Substitutions in an antibody Fv against a Novosphingobium toxin

The target is a toxin from Novosphingobium, or possibly one domain of it.

Target sequence: MRVLEFSRAAVADLARIWRYSSANWGAQQADCYARELRYACRQLADGRKIGRMTIAQDGMFKLRSGAHMIYYRMTTKQVTVIRVLHAKQDVDRHL

Starting Fv, numbered sequentially along each chain: VH: QVQLQQSGAELVRPGTSVKISCKASGYDFTNQFIGWVKQRPGHGLEWIGDILFSISEANYNEKFKGKATLTADTSSSTAYMQLSSLTSEDSAVYFCATVYDRNFYWGQGTTLTVSS VL: DIQMTQSSSSFSVSLGDRTTITCKASEDILKALAWFQQKPGNAPRLLISGASYLATGVPSRFSGSGSGKDYTLSITSLQTEDVATYYCQQNLFMLFTFGGGTKLEIK

Here is the predicted structure of the unmutated complex.
């Protein structure tokens, strides 16, 4: 089981996702969606899910969760979530 | 009840800098962002950027990178926007704004006049 | 960036008329759209969130609709207090992007 950590940018990404979700669908739905994203991150650390390697940077992986893509790095001891970005924007950044 | 209170109007000279404040009250700051919006007469509303209070993490519209600097002081619940190298194009009303649970809250606006 | 386009910059309308204001996004914004009303000297006022959710205290003569890239604000039975500039705003991504605004005037 790996330690799960988040970059400063990833913390801000998750907070912005919550805020934008609450603006459009209300706080209860935003809480539910944010929990699902965080749970996906824990599944990466626990080894229950494995993302795909990205072309954008060496050692970077990505996993789709809902409407968002989780970008992370992984060692034998740690998963570090680097960014959580909307999957539609992912096409513009991947190549 | 969420309230955003902005600092007063500013009259400044070109080439100087100004710092506008936005004090937030009335809710939990755990996920609080303060966004900033520029409005010039006849030019509508332009989003400048926003800042997350808890870690002072800012996000900027590319048009305003280098012009605007966003900071936050969580102890006073106050966000700041500094505008640098002022020109007449920076003369506008500036609003701070936030959103929580389908509710959008706006400050009263701060008028900036850049005059030679 | 997502661009928001309001094709009409102004309308002249008669009291009591029905009018619509349109807003087009450069890409699908998944109904992450708000409508704001602004009168001179005031901050914007939220009318509609989530494309169609009427904000508290907003009269029922206002309504919003749309999906994908195309969104509409409708005002039935126009009142004198509805004279204002109306902005659409997307909030799907990290940036808030506004349309250019549509000013309603009385004939």
């Amino acid at each position: 089981m790996r330690v799960l950590e988040f970059s400063r940018a990833a913390v801000a990404d998750l907070a912005r996702i919550w805020r934008y979700s609450s603006a459009n669908w209300g706080a209860q739905q935003a809480d539910c969606y944010a929990r699902e994203l965080r749970y996906a991150c824990r599944q990466l650390a626990d080894g229950r899910k494995i993302g795909r390697m990205t072309i954008a940077q060496d050692g970077m992986f990505k996993l789709r969760s809902g409407a968002h893509m989780i970008y992370y790095r992984m060692t034998t001891k740690q998963v570090t979530v680097i960014r959580v970005l909307h999957a539609k924007q992912d096409v513009d950044r991947h190549l | 009840q969420v309230q955003l209170q902005q600092s007063g109007a500013e009259l400044v000279r070109p080439g100087t800098s100004v710092k506008i404040s936005c004090k937030a009250s009335g809710y939990d700051f755990t996920n609080q962002f303060i966004g900033w919006v520029k409005q010039r007469p006849g030019h509508g509303l332009e989003w400048i950027g926003d800042i997350l209070f808890s870690i002072s993490e800012a996000n900027y519209n590319e048009k305003f990178k280098g012009k605007a600097t966003l900071t936050a002081d969580t102890s006073s619940s106050t966000a700041y926007m500094q505008l640098s190298s002022l020109t007449s194009e920076d003369s506008a009303v500036y609003f701070c704004a936030t959103v929580y649970d389908r509710n959008f809250y706006w400050g009263q606006g701060t008028t900036l006049t850049v005059s030679s | 960036d997502i661009q928001m386009t309001q094709s009409s910059s102004s309308f002249s309308v008669s009291l009591g008329d029905r009018t619509t204001i349109t807003c087009k996004a450069s890409e699908d914004i998944l109904k992450a759209l708000a409508w704001f009303q602004q009168k001179p000297g005031n901050a914007p006022r939220l009318l509609i969130s989530g494309a169609s959710y009427l904000a508290t205290g907003v009269p029922s003569r206002f309504s919003g609709s749309g999906s994908g890239k195309d969104y509409t604000l409708s005002i039935t039975s126009l009142q004198t207090e509805d004279v204002a500039t109306y902005y659409c705003q997307q909030n799907l991504f990290m940036l808030f992007t506004f349309g250019g605004g549509t000013k309603l005037e009385i004939k």

All structures and binding effects described here are computed, not measured.

VH p.Asp101Asn is predicted to hurt binding. In the starting design, this CDR-H3 aspartate makes a backbone hydrogen bond to target Ser22, hydrogen-bonds to the backbone of target Ala27 and rests against that alanine. Asparagine keeps the shape but removes the charge. The mutant cannot be placed reliably on the target, so the cause is unclear, and it is set aside.

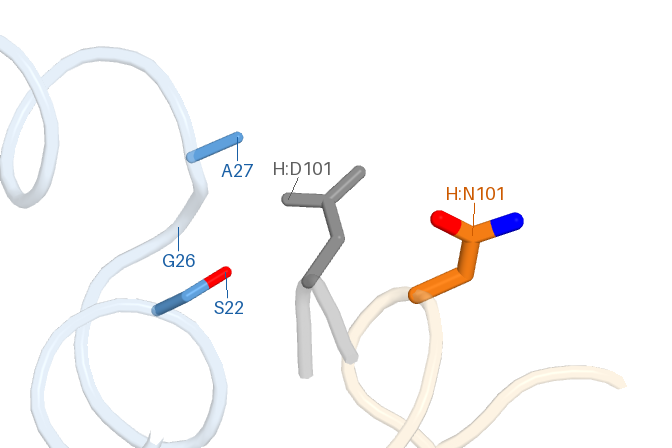
VH p.Asp101Asn near target Ser22, Gly26 and Ala27, with the old side chain in gray, the new one in orange and target residues in blue. In every panel, a dashed line is a polar contact in that particular model; the description keeps to bonds found in a majority of the models.

If VH p.Tyr100Phe is introduced, binding is expected to weaken. The CDR-H3 tyrosine lies against target Trp18, and phenylalanine removes only its hydroxyl. No dependable complex emerges, and the original contact does not explain the loss. The starting design remains the best so far.

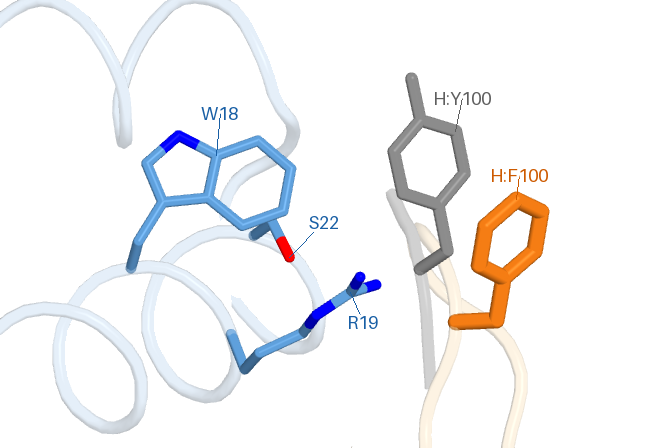
VH p.Tyr100Phe near target Trp18, Arg19 and Ser22.

With VL p.Met94Ile, predicted affinity improves over the starting design. Both residues at this CDR-L3 position contact target Arg16, but the surroundings shift. VH Tyr100 now reaches target Ala27, and VL Ala32 and Leu92 meet target Tyr20. VH Glu57 loses contact with target Ala12, as do VL Leu92 and Phe93 with target His86. The branched side chain may seat the loop differently. This mutant becomes the best design so far.

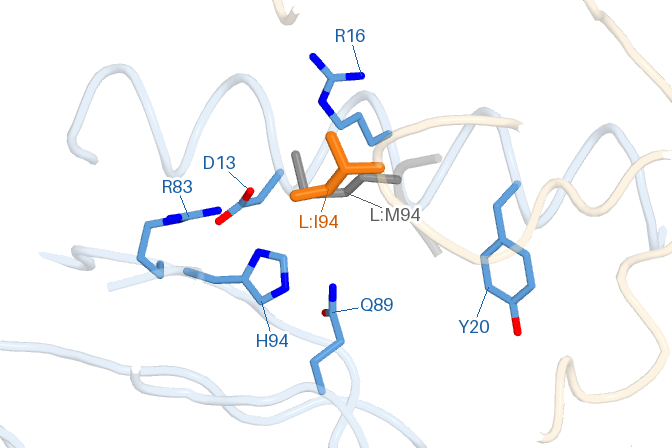
VL p.Met94Ile with surrounding target residues, including Asp13, Arg16 and Tyr20.

VH p.Leu52Arg + VL p.Ser49Gly is predicted to hurt binding severely, and leaves the Fv without a credible pose. VH Leu52, in CDR-H2, covers target Ala12 and Ala15, whereas the framework residue VL Ser49 only grazes target Ala23. A long, positive side chain probably suits this nonpolar patch beside target Arg16 poorly, although the two effects cannot be separated. Neither substitution is kept.

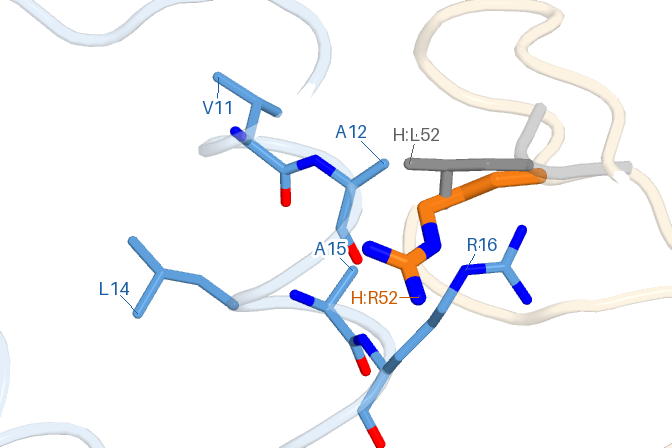
VH p.Leu52Arg, overlaid on the earlier design's pose, near target Ala12, Ala15 and Arg16.

If VH p.Asp101Asn + VL p.Ala32Gly is introduced, the computed result is weaker binding. VH Asn101 preserves the aspartate's hydrogen bond and packing with target Ala27. In CDR-L1, glycine gives up the alanine's contact with target Tyr20 and merely brushes target Asn24. The missing methyl group may contribute, but the VH substitution was also unfavorable alone. The pair is dropped.

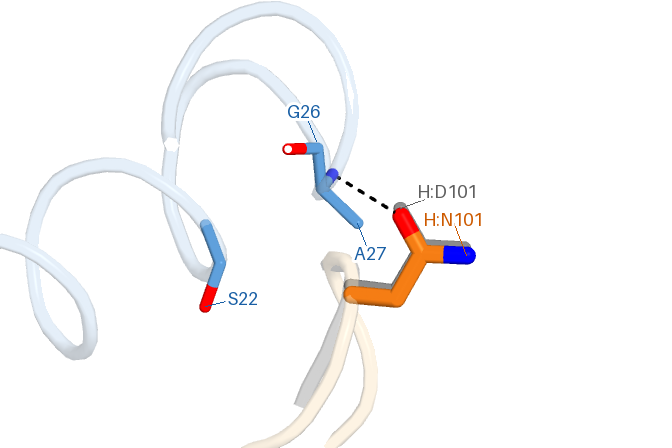
VH p.Asp101Asn near target Ser22, Gly26 and Ala27.

With VH p.Asp50Asn + VL p.Tyr53His, predicted affinity falls far below that of the best design so far, and the binding mode is unresolved. VH Asp50, in CDR-H2, forms salt bridges with target Arg16 and Arg19, which a neutral amide cannot do. VL Tyr53, in CDR-L2, has no persistent target contact. The lost charge is the likelier cause, though the pair does not isolate it. Both substitutions are discarded.

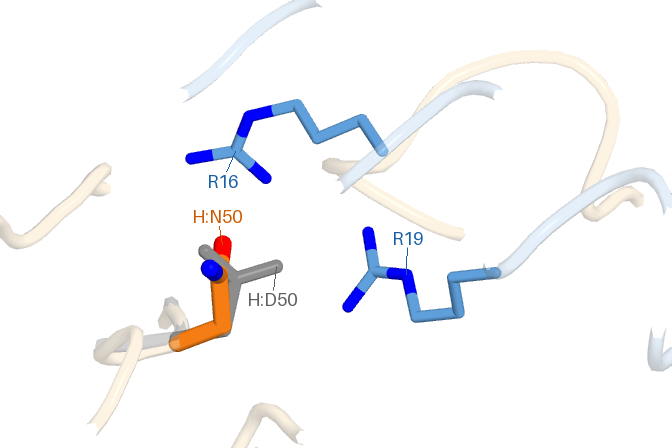
VH p.Asp50Asn, overlaid on the earlier design's pose, near target Arg16 and Arg19.

VH p.Phe33Leu + VL p.Phe96Lys is predicted to hurt binding greatly, with no reliable complex. VH Phe33, in CDR-H1, lies across target Ala15, Arg16 and Arg19, and VL Phe96, in CDR-L3, also contacts that Arg19. Aromatic faces pair well with arginine, whereas leucine offers less surface and lysine brings a like charge. Either could be responsible, and both phenylalanines stay.

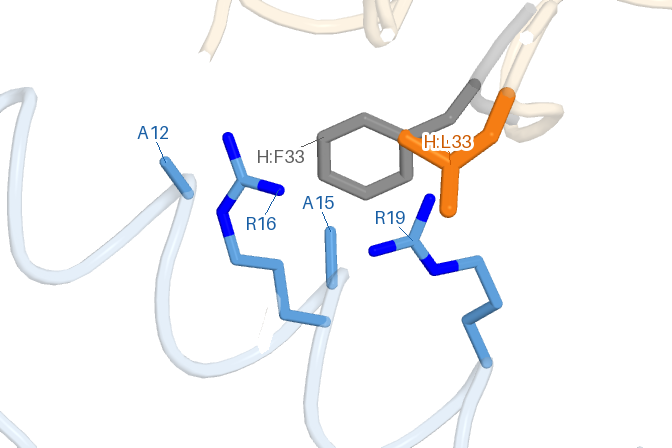
VH p.Phe33Leu, overlaid on the earlier design's pose, near target Ala15, Arg16 and Arg19.

If VL p.Tyr53Phe is introduced, binding is expected to stay about the same. The tyrosine makes no lasting contact, and phenylalanine only skims target Asn24. Meanwhile, VH Arg102 gains packing against target Ala23 and loses its hydrogen bond to the backbone of target Trp25. The hydroxyl appears dispensable, and the best design so far is unchanged.

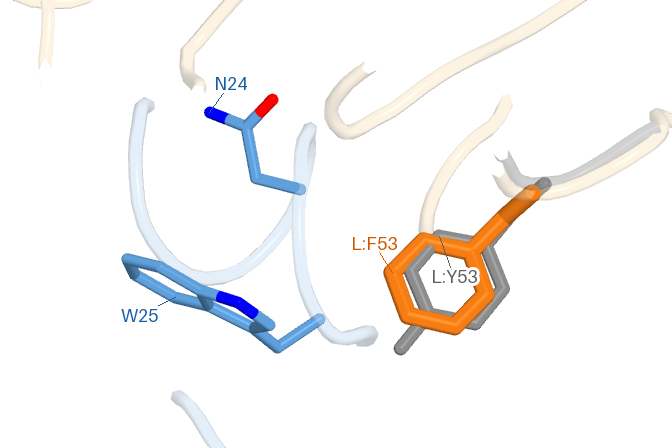
VL p.Tyr53Phe near target Asn24 and Trp25.

With VL p.Gly50Asn, predicted affinity rises above that of the best design so far. The CDR-L2 glycine makes a backbone hydrogen bond to target Asn24, while asparagine packs against that residue instead. VL Leu30 also gains contact with target Lys88, and VL Phe93 regains target His86. The added packing may outweigh the lost bond. This substitution is carried forward with VL Ile94.

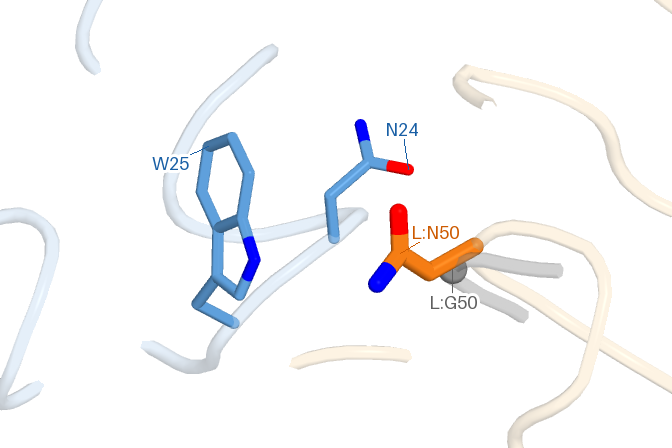
VL p.Gly50Asn near target Asn24 and Trp25.

VH p.Asp50Ser is predicted to hurt binding severely and is not kept. Serine is short and neutral, so it cannot replace the salt bridges to target Arg16 and Arg19, and the Fv has no well-defined position on the target. This single substitution, consistent with the earlier asparagine mutant, suggests that the site needs a negative charge.

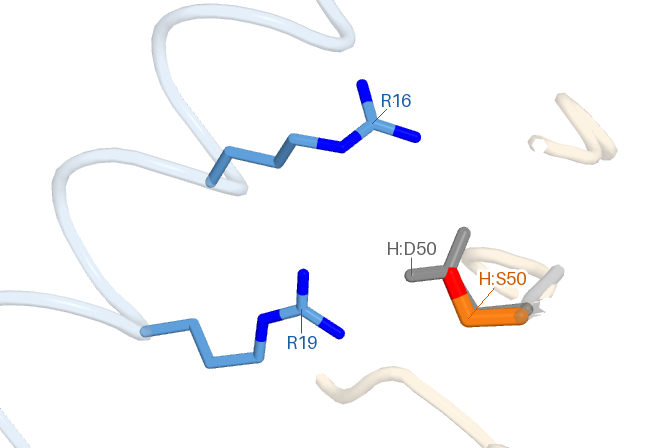
VH p.Asp50Ser, overlaid on the earlier design's pose, near target Arg16 and Arg19.

If VH p.Val99Leu is introduced, the model indicates impaired binding. Both side chains at this CDR-H3 position sit against target Arg19 and Ala23, so the contacts do not account for the difference. The longer leucine may fit less comfortably against the target helix. Valine is retained.

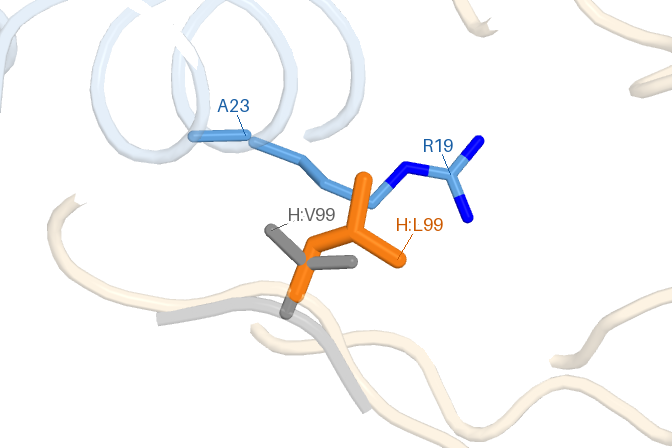
VH p.Val99Leu near target Arg19 and Ala23.

With VH p.Asp101Asn + VL p.Ile94Glu, predicted affinity improves, and the mutant becomes the best design so far. VH Asn101 keeps the aspartate's interactions with target Ser22 and Ala27. VL Glu94 lies against target Arg16, as isoleucine did. Its charge may complement that arginine, although no salt bridge is modelled. The VH substitution fared poorly earlier, but the background has changed and the glutamate is untested alone, so neither can be given the credit.

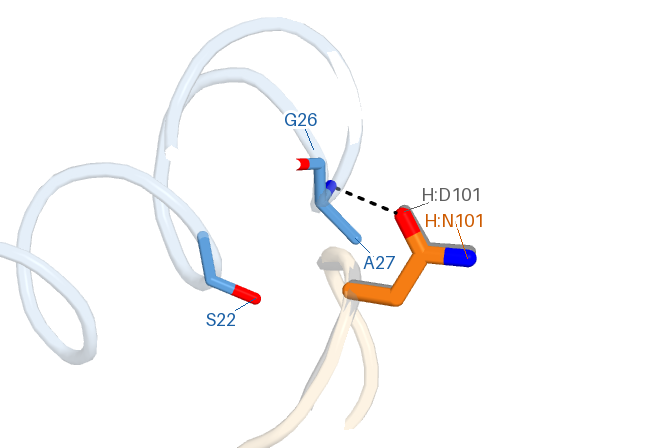
VH p.Asp101Asn near target Ser22, Gly26 and Ala27.

VH p.Tyr100Phe + VH p.Phe104Tyr is predicted to matter little for binding. VH Phe100 holds on to target Trp18 but loses target Ala27, while VH Asn101 gains a backbone-to-backbone hydrogen bond with target Ser22. Neither ring at VH position 104, in CDR-H3, touches the target consistently. The pair is not adopted.

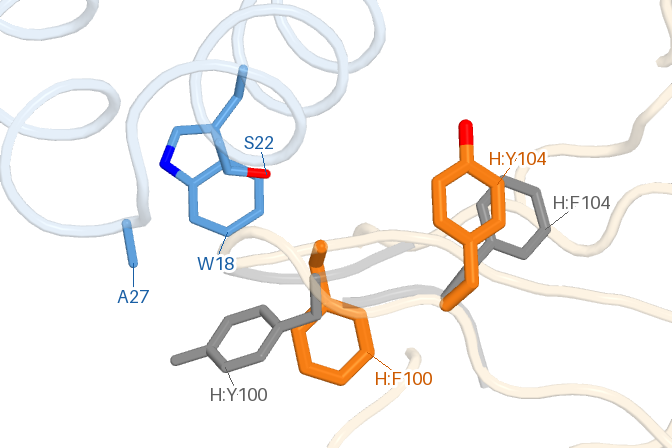
VH p.Tyr100Phe + VH p.Phe104Tyr near target Trp18, Ser22 and Ala27.

If VH p.Tyr100Phe is introduced alone, binding is again expected to change little. The same exchange of contacts recurs, with VH Phe100 leaving target Ala27 and VH Asn101 adding the backbone bond to target Ser22. Because this substitution was unfavorable in the starting design, the value of the hydroxyl seems to depend on context. Tyrosine stays.

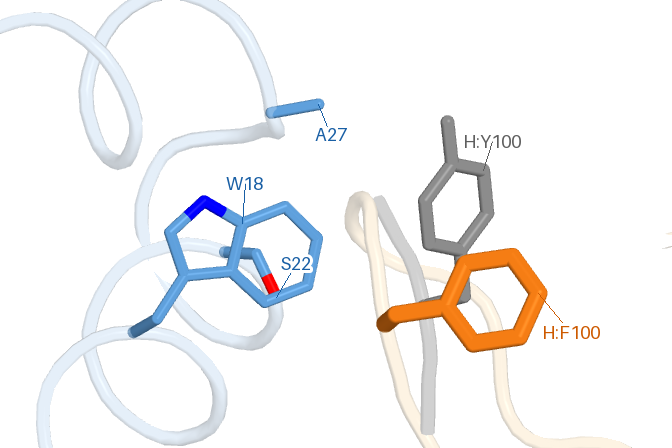
VH p.Tyr100Phe near target Trp18, Ser22 and Ala27.

With VH p.Glu57Gly, predicted affinity drops far below that of the best design so far, and no trustworthy pose remains. The CDR-H2 glutamate forms a salt bridge with target Arg8. Glycine removes that pairing and may also loosen the loop, either of which could explain the loss. The mutant is set aside.

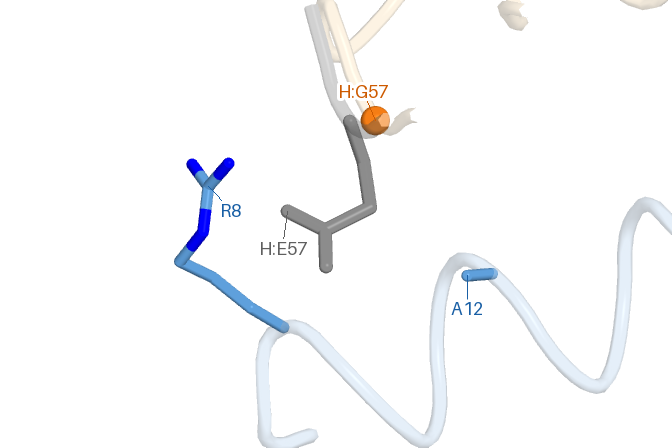
VH p.Glu57Gly, overlaid on the earlier design's pose, near target Arg8 and Ala12.

The best design overall carries VH p.Asp101Asn + VL p.Gly50Asn + VL p.Met94Glu relative to the start. Its interface is modelled with confidence, and it is predicted to bind far better than the starting Fv.

Final Fv: VH: QVQLQQSGAELVRPGTSVKISCKASGYDFTNQFIGWVKQRPGHGLEWIGDILFSISEANYNEKFKGKATLTADTSSSTAYMQLSSLTSEDSAVYFCATVYNRNFYWGQGTTLTVSS VL: DIQMTQSSSSFSVSLGDRTTITCKASEDILKALAWFQQKPGNAPRLLISNASYLATGVPSRFSGSGSGKDYTLSITSLQTEDVATYYCQQNLFELFTFGGGTKLEIK

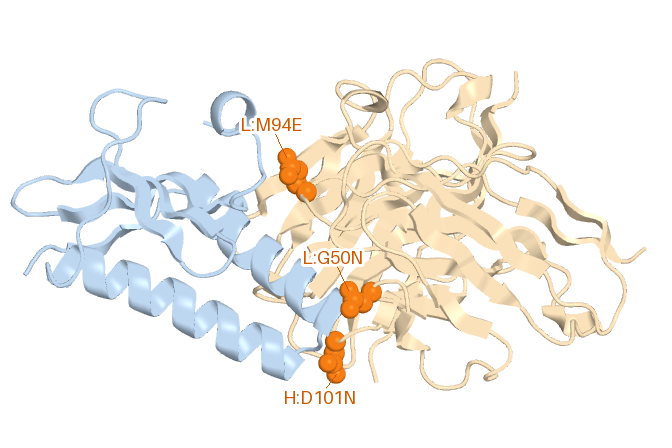
The final complex, with the target in pale blue, the Fv in pale orange and side chains that differ from the start as orange spheres.

Against this target, the predictions favor acidic side chains facing the helical arginines. In the final model, VH Asp50 pairs with target Arg19, VH Glu57 pairs with target Arg8, and VL Glu94 lies against target Arg16. Nonpolar packing surrounds these charges, with VH Leu52 on target Ala12 and Ala15, the rings of VH Phe33 and VL Phe96 on target Arg19, and VL Ala32 on target Tyr20. These packing residues were changed only in paired substitutions, so their individual importance is uncertain.

Toward the end of that helix, the predictions favor a compact valine at VH 99, an aromatic ring at VH 100 against target Trp18, and asparagine over glycine at VL 50 beside target Asn24. VH 101 hydrogen-bonds to the target as either aspartate or asparagine, with asparagine favored only in the design that also has VL Glu94. They argue most clearly against removing the acid at VH 50 or VH 57, also against leucine at VH 99, and more tentatively against placing positive side chains near the target's arginines.